The target is RelE, the toxin of a bacterial toxin-antitoxin addiction module. The binding site lies mostly on its loops, with contributions from helices and a strand. The binder is a nanobody, whose variable loops are called CDR1, CDR2 and CDR3.

Target sequence: MSFKIIPTGHFKDQVRSLMRKYPRIRQDLRELDRILRENPYAGVSLGQHAHKLRLGSADMARGKRGGYRVITYVNDGAGKIRLLTIYAKPRKADISDAEIKYILEKEGML

Starting nanobody: DVQLQESGGGLVQAGGSLRLSCAASGSISEMQAVGWWRQAPGKEREFVARIMKSGSIALADSVKGRFTISIDSAENTLALQMNRLKPEDTAVYYCFAVRNKMYWGQGTQVTVSS

Structure prediction before any mutation:
Amino acid sequence: MSFKIIPTGHFKDQVRSLMRKYPRIRQDLRELDRILRENPYAGVSLGQHAHKLRLGSADMARGKRGGYRVITYVNDGAGKIRLLTIYAKPRKADISDAEIKYILEKEGML
Amino acid sequence: DVQLQESGGGLVQAGGSLRLSCAASGSISEMQAVGWWRQAPGKEREFVARIMKSGSIALADSVKGRFTISIDSAENTLALQMNRLKPEDTAVYYCFAVRNKMYWGQGTQVTVSS
């Protein structure tokens, strides 16, 4: 038994953007799927239903600070995990609360 | 690895109550989350309730006000108190716990007769 994993439109757009520099991101997303199938609450809690998950990248330099950050939102009652956004740590400062709120509003989740 | 065993299922008349218990081989208070899912005959499994390590509780809309989820730390058990049972609550109830990954019990049958 497992939660259903659903990427948002915003998440898909971010993947498309990242793929231009990190072409093996599709491989990395298969690992994301495996992680979340094993633990729907993976990552660091950002409060309430959201988590920030570190995801390794086949294309980025090694190290704890490389890779992607994935923001998830767990709807327990619906048995669903929404993939809200993804960003590359070397290219972006940390995600803000305002950005998370914006994504949630655009996806109709507030 | 975490081993989970449900108990307390059975047959009950509509309007009645049942209390399910789930025993765990590891400390329930140290799990990231513990809770219950159910699966009715011919239907997809559905979320019922869970408690996060933080103490945060979520319940499915269909059971809010009727079911209560709790942890007995002294007995190291997870409980689901089910009140005002309806025939649509008939299902196999599965306990789950999350540590490094999600672990499942074998399930216990709950049957609510009209």

Residues are numbered sequentially along each chain, not by an antibody scheme. All structures and effects on binding here are computed, not measured. Each round makes replacements in the nanobody and is compared with the baseline, the best design so far.

## Round 1

What happens with Gln32 to Asn in CDR1, plus Phe96 to Met and Val98 to Ala in CDR3?

Result: Predicted binding is stronger, and this becomes the baseline. Asn32 keeps the hydrogen bond to the target's Asn39 and the packing on its Tyr41, but loses the bond to that tyrosine's backbone. Ala98 only grazes the tyrosine that valine packed against, and Met96 brushes it, whereas phenylalanine had no steady contact. In CDR2, Arg50 and Met52 gain contacts with the target's His49, and Met52 also reaches its His51. No single replacement can take the credit.

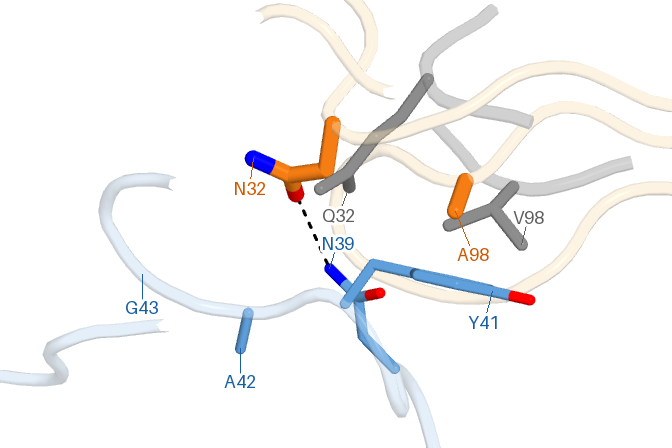
Gln32 to Asn and Val98 to Ala near the target's Asn39 and Tyr41, with old side chains gray, new ones orange and target residues blue. Throughout, dashed lines are the polar contacts of just the one model drawn; the description keeps to bonds found in a majority of the models.

## Round 2

How does the design fare with Asn32 to Thr in CDR1, and Ala98 to Leu and Met102 to Phe in CDR3?

Result: It is a far poorer predicted binder. The model cannot place it reliably on the target. In the baseline, Asn32 and Ala98 lie beside the target's Asn39 and Tyr41, while Met102 rests on its Phe3 and Pro40. Bulkier or branched side chains may crowd this patch, but the culprit is not isolated.

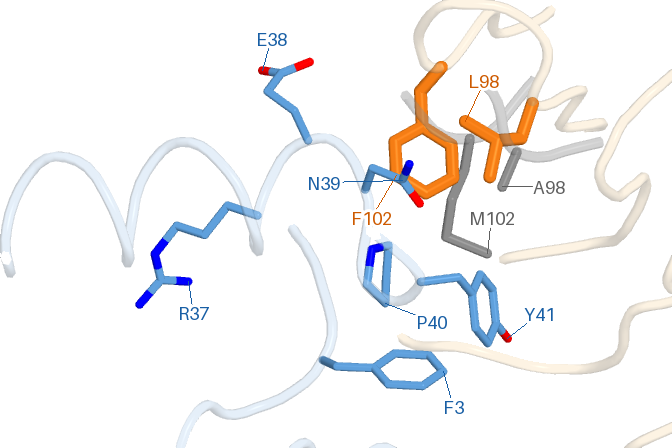
Met102 to Phe and Ala98 to Leu, with the target's Phe3, Pro40 and Tyr41.

## Round 3

What does Lys101 to Arg do in CDR3?

Result: The replacement is predicted to be tolerated, with no real change, so lysine stays. Both side chains lie against the target's Glu38. Each is long and positively charged, which plausibly suits an acidic neighbour equally well.

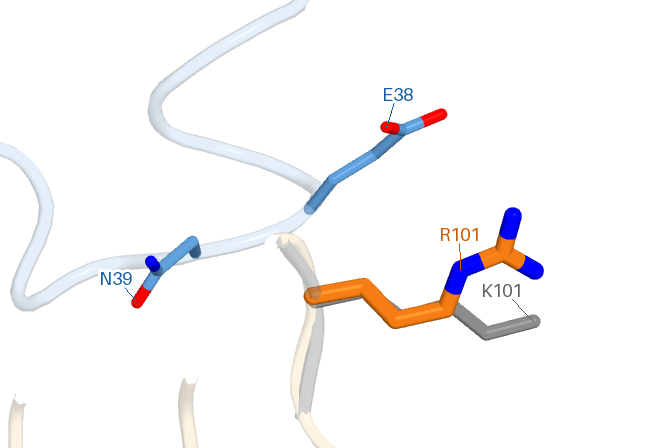
Lys101 to Arg beside the target's Glu38 and Asn39.

## Round 4

What comes of Met52 to Leu in CDR2?

Result: This is predicted to be advantageous and joins the baseline. Methionine touches the target's Tyr41, His49 and His51, while leucine keeps only the tyrosine and His51. The gain may come from a less flexible hydrophobic side chain fitting neatly against those rings.

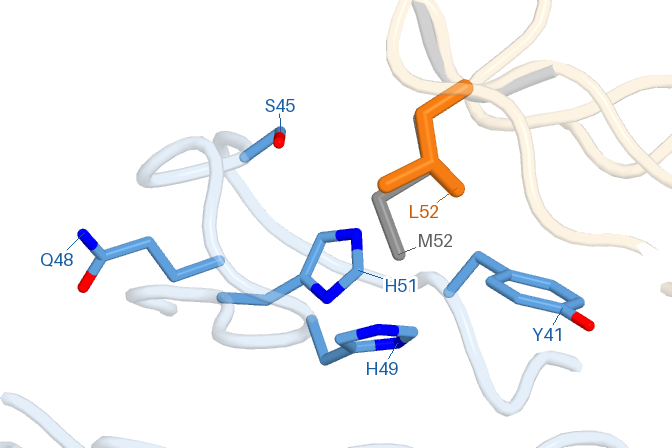
Met52 to Leu among the target's Tyr41, His49 and His51.

## Round 5

And if the same position goes from Leu52 to His?

Result: The replacement is predicted to be highly damaging, and leucine stays. Histidine touches the target's Ser45 and hydrogen-bonds to its His51, but leaves Tyr41. Farther off, the binder's Phe47 loses the target's Gly77, and Lys101 loses the target's Glu38. A new polar bond apparently does not repay the lost hydrophobic packing.

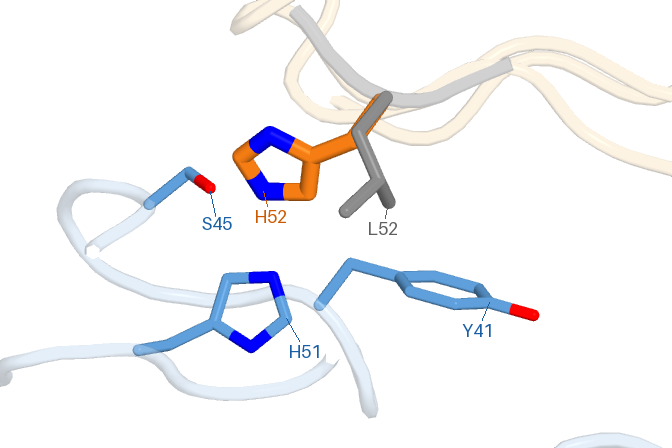
Leu52 to His with the target's Tyr41, Ser45 and His51.

## Round 6

What is the effect of Ser54 to Asn in CDR2?

Result: The variant is a better predicted binder and becomes the baseline. Serine hydrogen-bonds to the target's Ser45. Asparagine instead rests against that residue and bonds to the backbone of the target's Gly47. Its longer reach probably lets it do both, although the binder's Asn32 gives up a bond to the backbone of the target's Gly43.

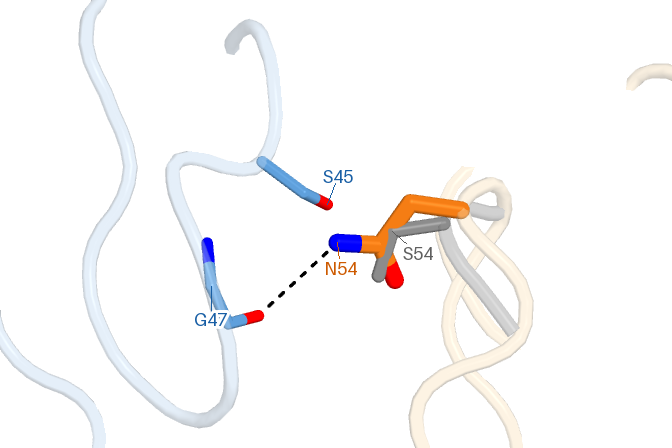
Ser54 to Asn next to the target's Ser45 and Gly47.

## Round 7

What follows from Ser56 to Asp in CDR2, with Met96 to Phe and Asn100 to Arg in CDR3?

Result: Predicted binding is much weaker, and none is kept. Positions 56 and 100 barely meet the target before or after, while Phe96 now packs on the target's Tyr41. The binder's Asn54 trades its hold on the target's Gly47 for a bond to Ser45, and Met102 leaves the target's Phe3. These shifts may matter, but they cannot be assigned to one replacement.

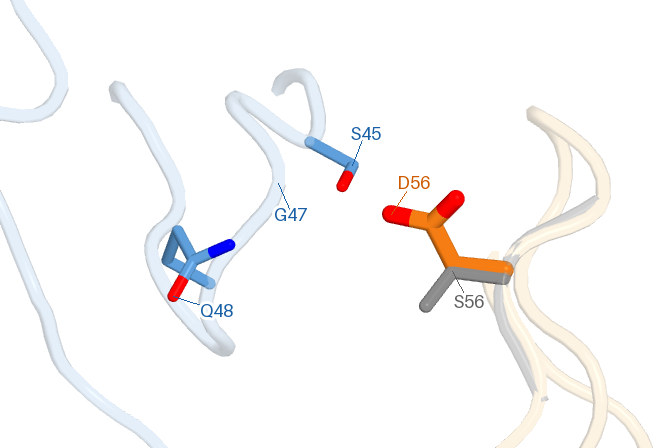
Ser56 to Asp near the target's Ser45, Gly47 and Gln48.

## Round 8

How does Arg99 to Asn in CDR3 turn out?

Result: It is expected to hurt greatly, so arginine remains. No dependable binding pose emerges. In the baseline, Arg99 bonds to the target's Asn39 through its backbone, which asparagine could also do, so the contacts do not explain the loss.

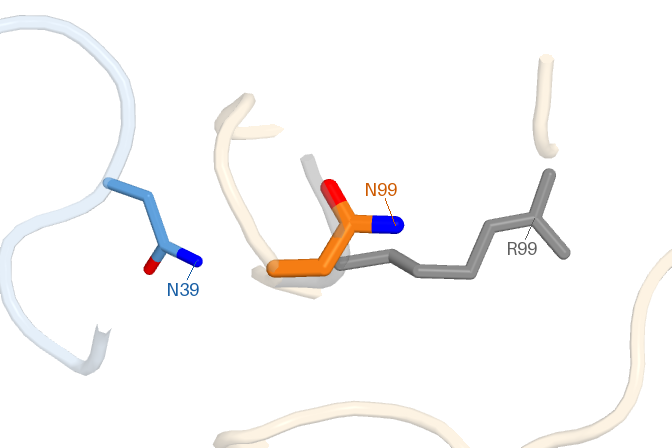
Arg99 to Asn, laid onto the baseline's pose, beside the target's Asn39.

## Round 9

What does Lys101 to Arg do now that the baseline carries Leu52 and Asn54?

Result: Predicted binding is again essentially unchanged, and lysine is retained. Arginine takes over the same contact with the target's Glu38, so the two basic residues look interchangeable in both backgrounds.

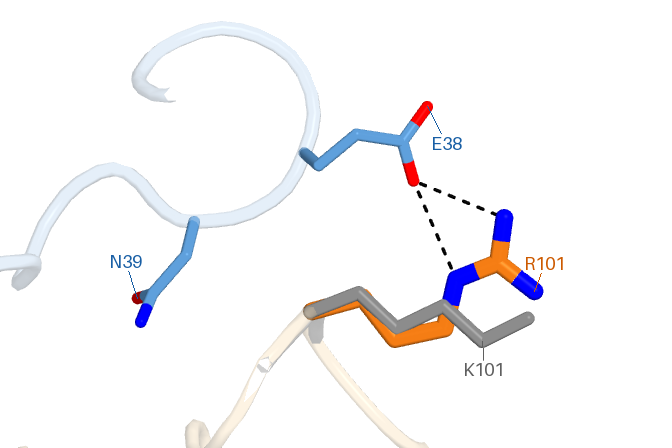
Lys101 to Arg with the target's Glu38 and Asn39.

## Round 10

What about Ser56 to Asn on its own, in CDR2?

Result: It is about level with the baseline by the score and is not adopted. Serine only skims the target's Gly47 and Gln48, whereas asparagine bonds to the glycine's backbone and packs on the glutamine. The added contacts bring no clear benefit, perhaps because a bond at an exposed edge merely replaces one with water.

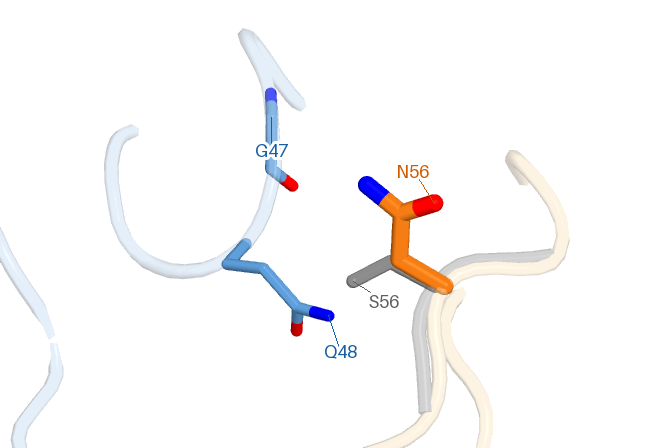
Ser56 to Asn beside the target's Gly47 and Gln48.

## Round 11

Where do Asn32 to Phe in CDR1, and Ala98 to Met and Lys101 to His in CDR3, leave the design?

Result: It is far inferior by the score and is set aside. The model finds no trustworthy arrangement. Phenylalanine cannot make Asn32's side-chain bond to the target's Asn39, methionine needs more room where Ala98 now packs on the target's Tyr41, and histidine offers little charge beside the target's Glu38. Any of these could contribute.

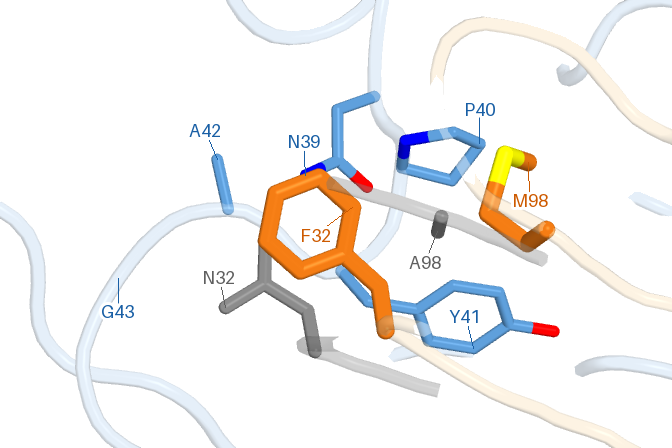
Asn32 to Phe and Ala98 to Met along the target's loop from Asn39 to Gly43.

## Round 12

How does Asn54 to Tyr play out in CDR2?

Result: Predicted binding is weaker, so asparagine stays. Tyrosine makes no lasting contact, giving up both the packing on the target's Ser45 and the bond to its Gly47. The binder's Arg50 also switches its hydrogen bond from the target's Gln48 backbone to His49. The ring is probably too large to sit where the small amide does.

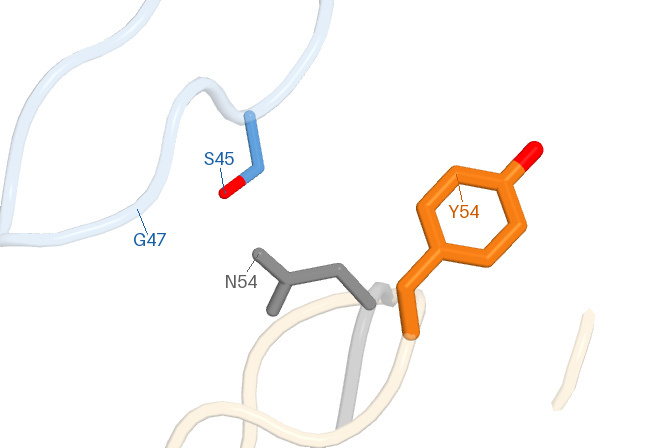
Asn54 to Tyr near the target's Ser45 and Gly47.

## Round 13

What happens when CDR2 takes Arg50 to Ile?

Result: This is predicted to be severely damaging and is dropped. The complex can no longer be modelled with confidence. Arginine forms a salt bridge with the target's Asp76 and a hydrogen bond to its Gln48 backbone. A short, uncharged isoleucine can supply neither, which likely removes an anchor.

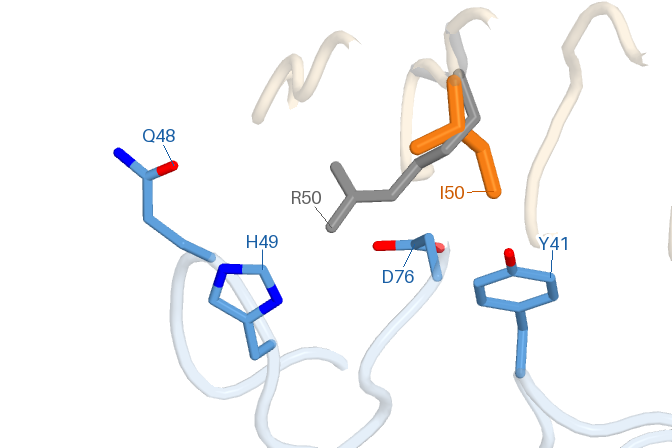
Arg50 to Ile, laid onto the baseline's pose, with the target's Gln48, His49 and Asp76.

## Round 14

How does Leu52 to Ile, an isomer, compare in CDR2?

Result: Isoleucine gives a poorer predicted binder, and leucine remains. It keeps the target's Tyr41 but loses His51, and the binder's Asn54 moves its bond from the target's Gly47 to Ser45. Branching closer to the backbone seems to spoil the fit, even with similar hydrophobicity.

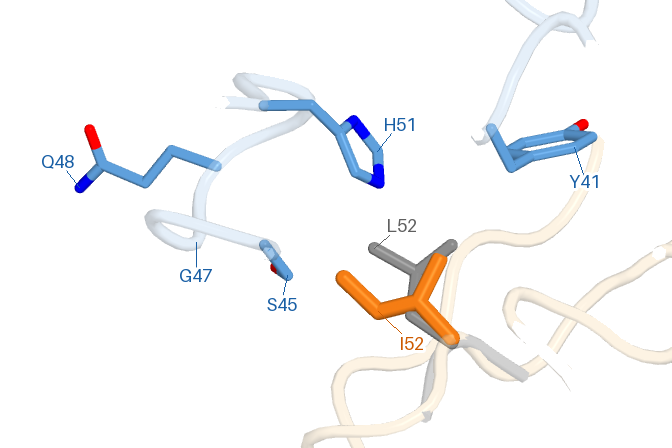
Leu52 to Ile among the target's Tyr41, Gly47 and His51.

## Round 15

What does Lys101 to Leu bring in CDR3?

Result: It is expected to hurt badly, and lysine stays. Leucine still lies against the target's Glu38 but carries no charge. Since arginine is tolerated, positive charge probably matters here, even without a modelled salt bridge. The binder's Asn32 gains bonds to the target's backbone at Tyr41 and Gly43, while Asn54 again loses its bond to the target's Gly47.

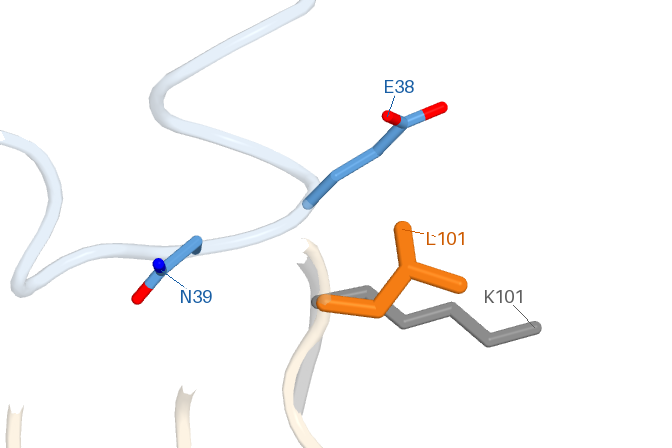
Lys101 to Leu next to the target's Glu38 and Asn39.

## Round 16

What is the outcome of Leu52 to Met and Asn54 to Thr in CDR2, with Asn100 to Pro in CDR3?

Result: Predicted binding is far weaker, and the baseline stands. Met52 touches the same target rings as leucine, while Thr54 keeps the target's Ser45 but loses Gly47. Pro100 takes over the backbone bond to the target's Asn39 from Arg99, suggesting a shifted loop. Methionine was the poorer choice in round 4, but each replacement's share here is unknown.

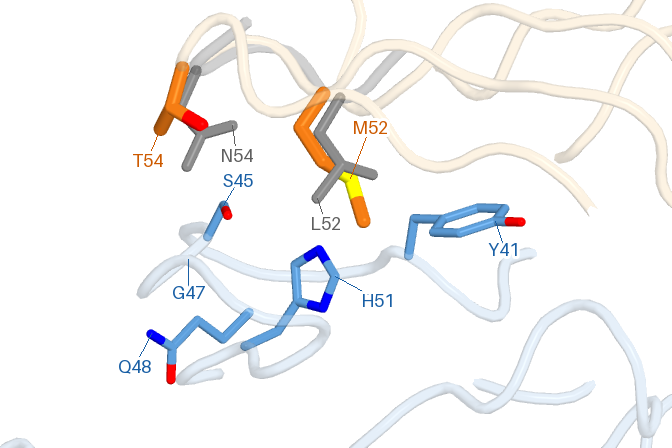
Leu52 to Met and Asn54 to Thr with the target's Tyr41, Ser45, Gly47 and His51.

## What the target wants

The best design comes from round 6 and carries Gln32 to Asn, Met52 to Leu, Ser54 to Asn, Phe96 to Met and Val98 to Ala. Its interface is confidently modelled, and its predicted binding is far stronger than the starting design's.

Final nanobody: DVQLQESGGGLVQAGGSLRLSCAASGSISEMNAVGWWRQAPGKEREFVARILKNGSIALADSVKGRFTISIDSAENTLALQMNRLKPEDTAVYYCMAARNKMYWGQGTQVTVSS

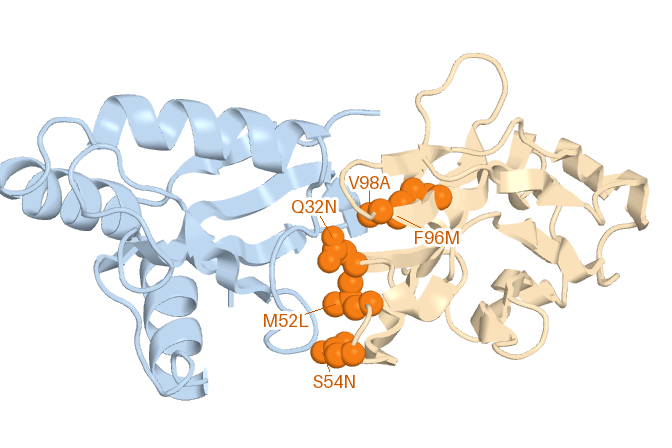
The final complex, with the target pale blue, the binder pale orange and side chains that differ from the start as orange spheres.

The predictions favor surrounding the target's Tyr41 with the binder's Asn32, Ala33, Leu52 and Ala98. Leucine is the best tried at 52, where it also meets the target's His51. Small residues at 32 and 98 have support only from combined replacements. Asparagine at 54 suits the target's Gly47 backbone.

They also favor Arg50 opposite the target's Asp76, lysine or arginine at 101 beside its Glu38, and keeping Arg99. The binder's Phe47 covers the target's Asp76 and Gly77, and Met102 covers its Phe3 and Pro40 while pairing backbones with Glu38, though neither is tested alone.

The predictions argue against removing those positive charges, placing histidine or isoleucine at 52, or putting a bulky ring at 54. An extra hydrogen bond is not in itself a reason to expect stronger binding.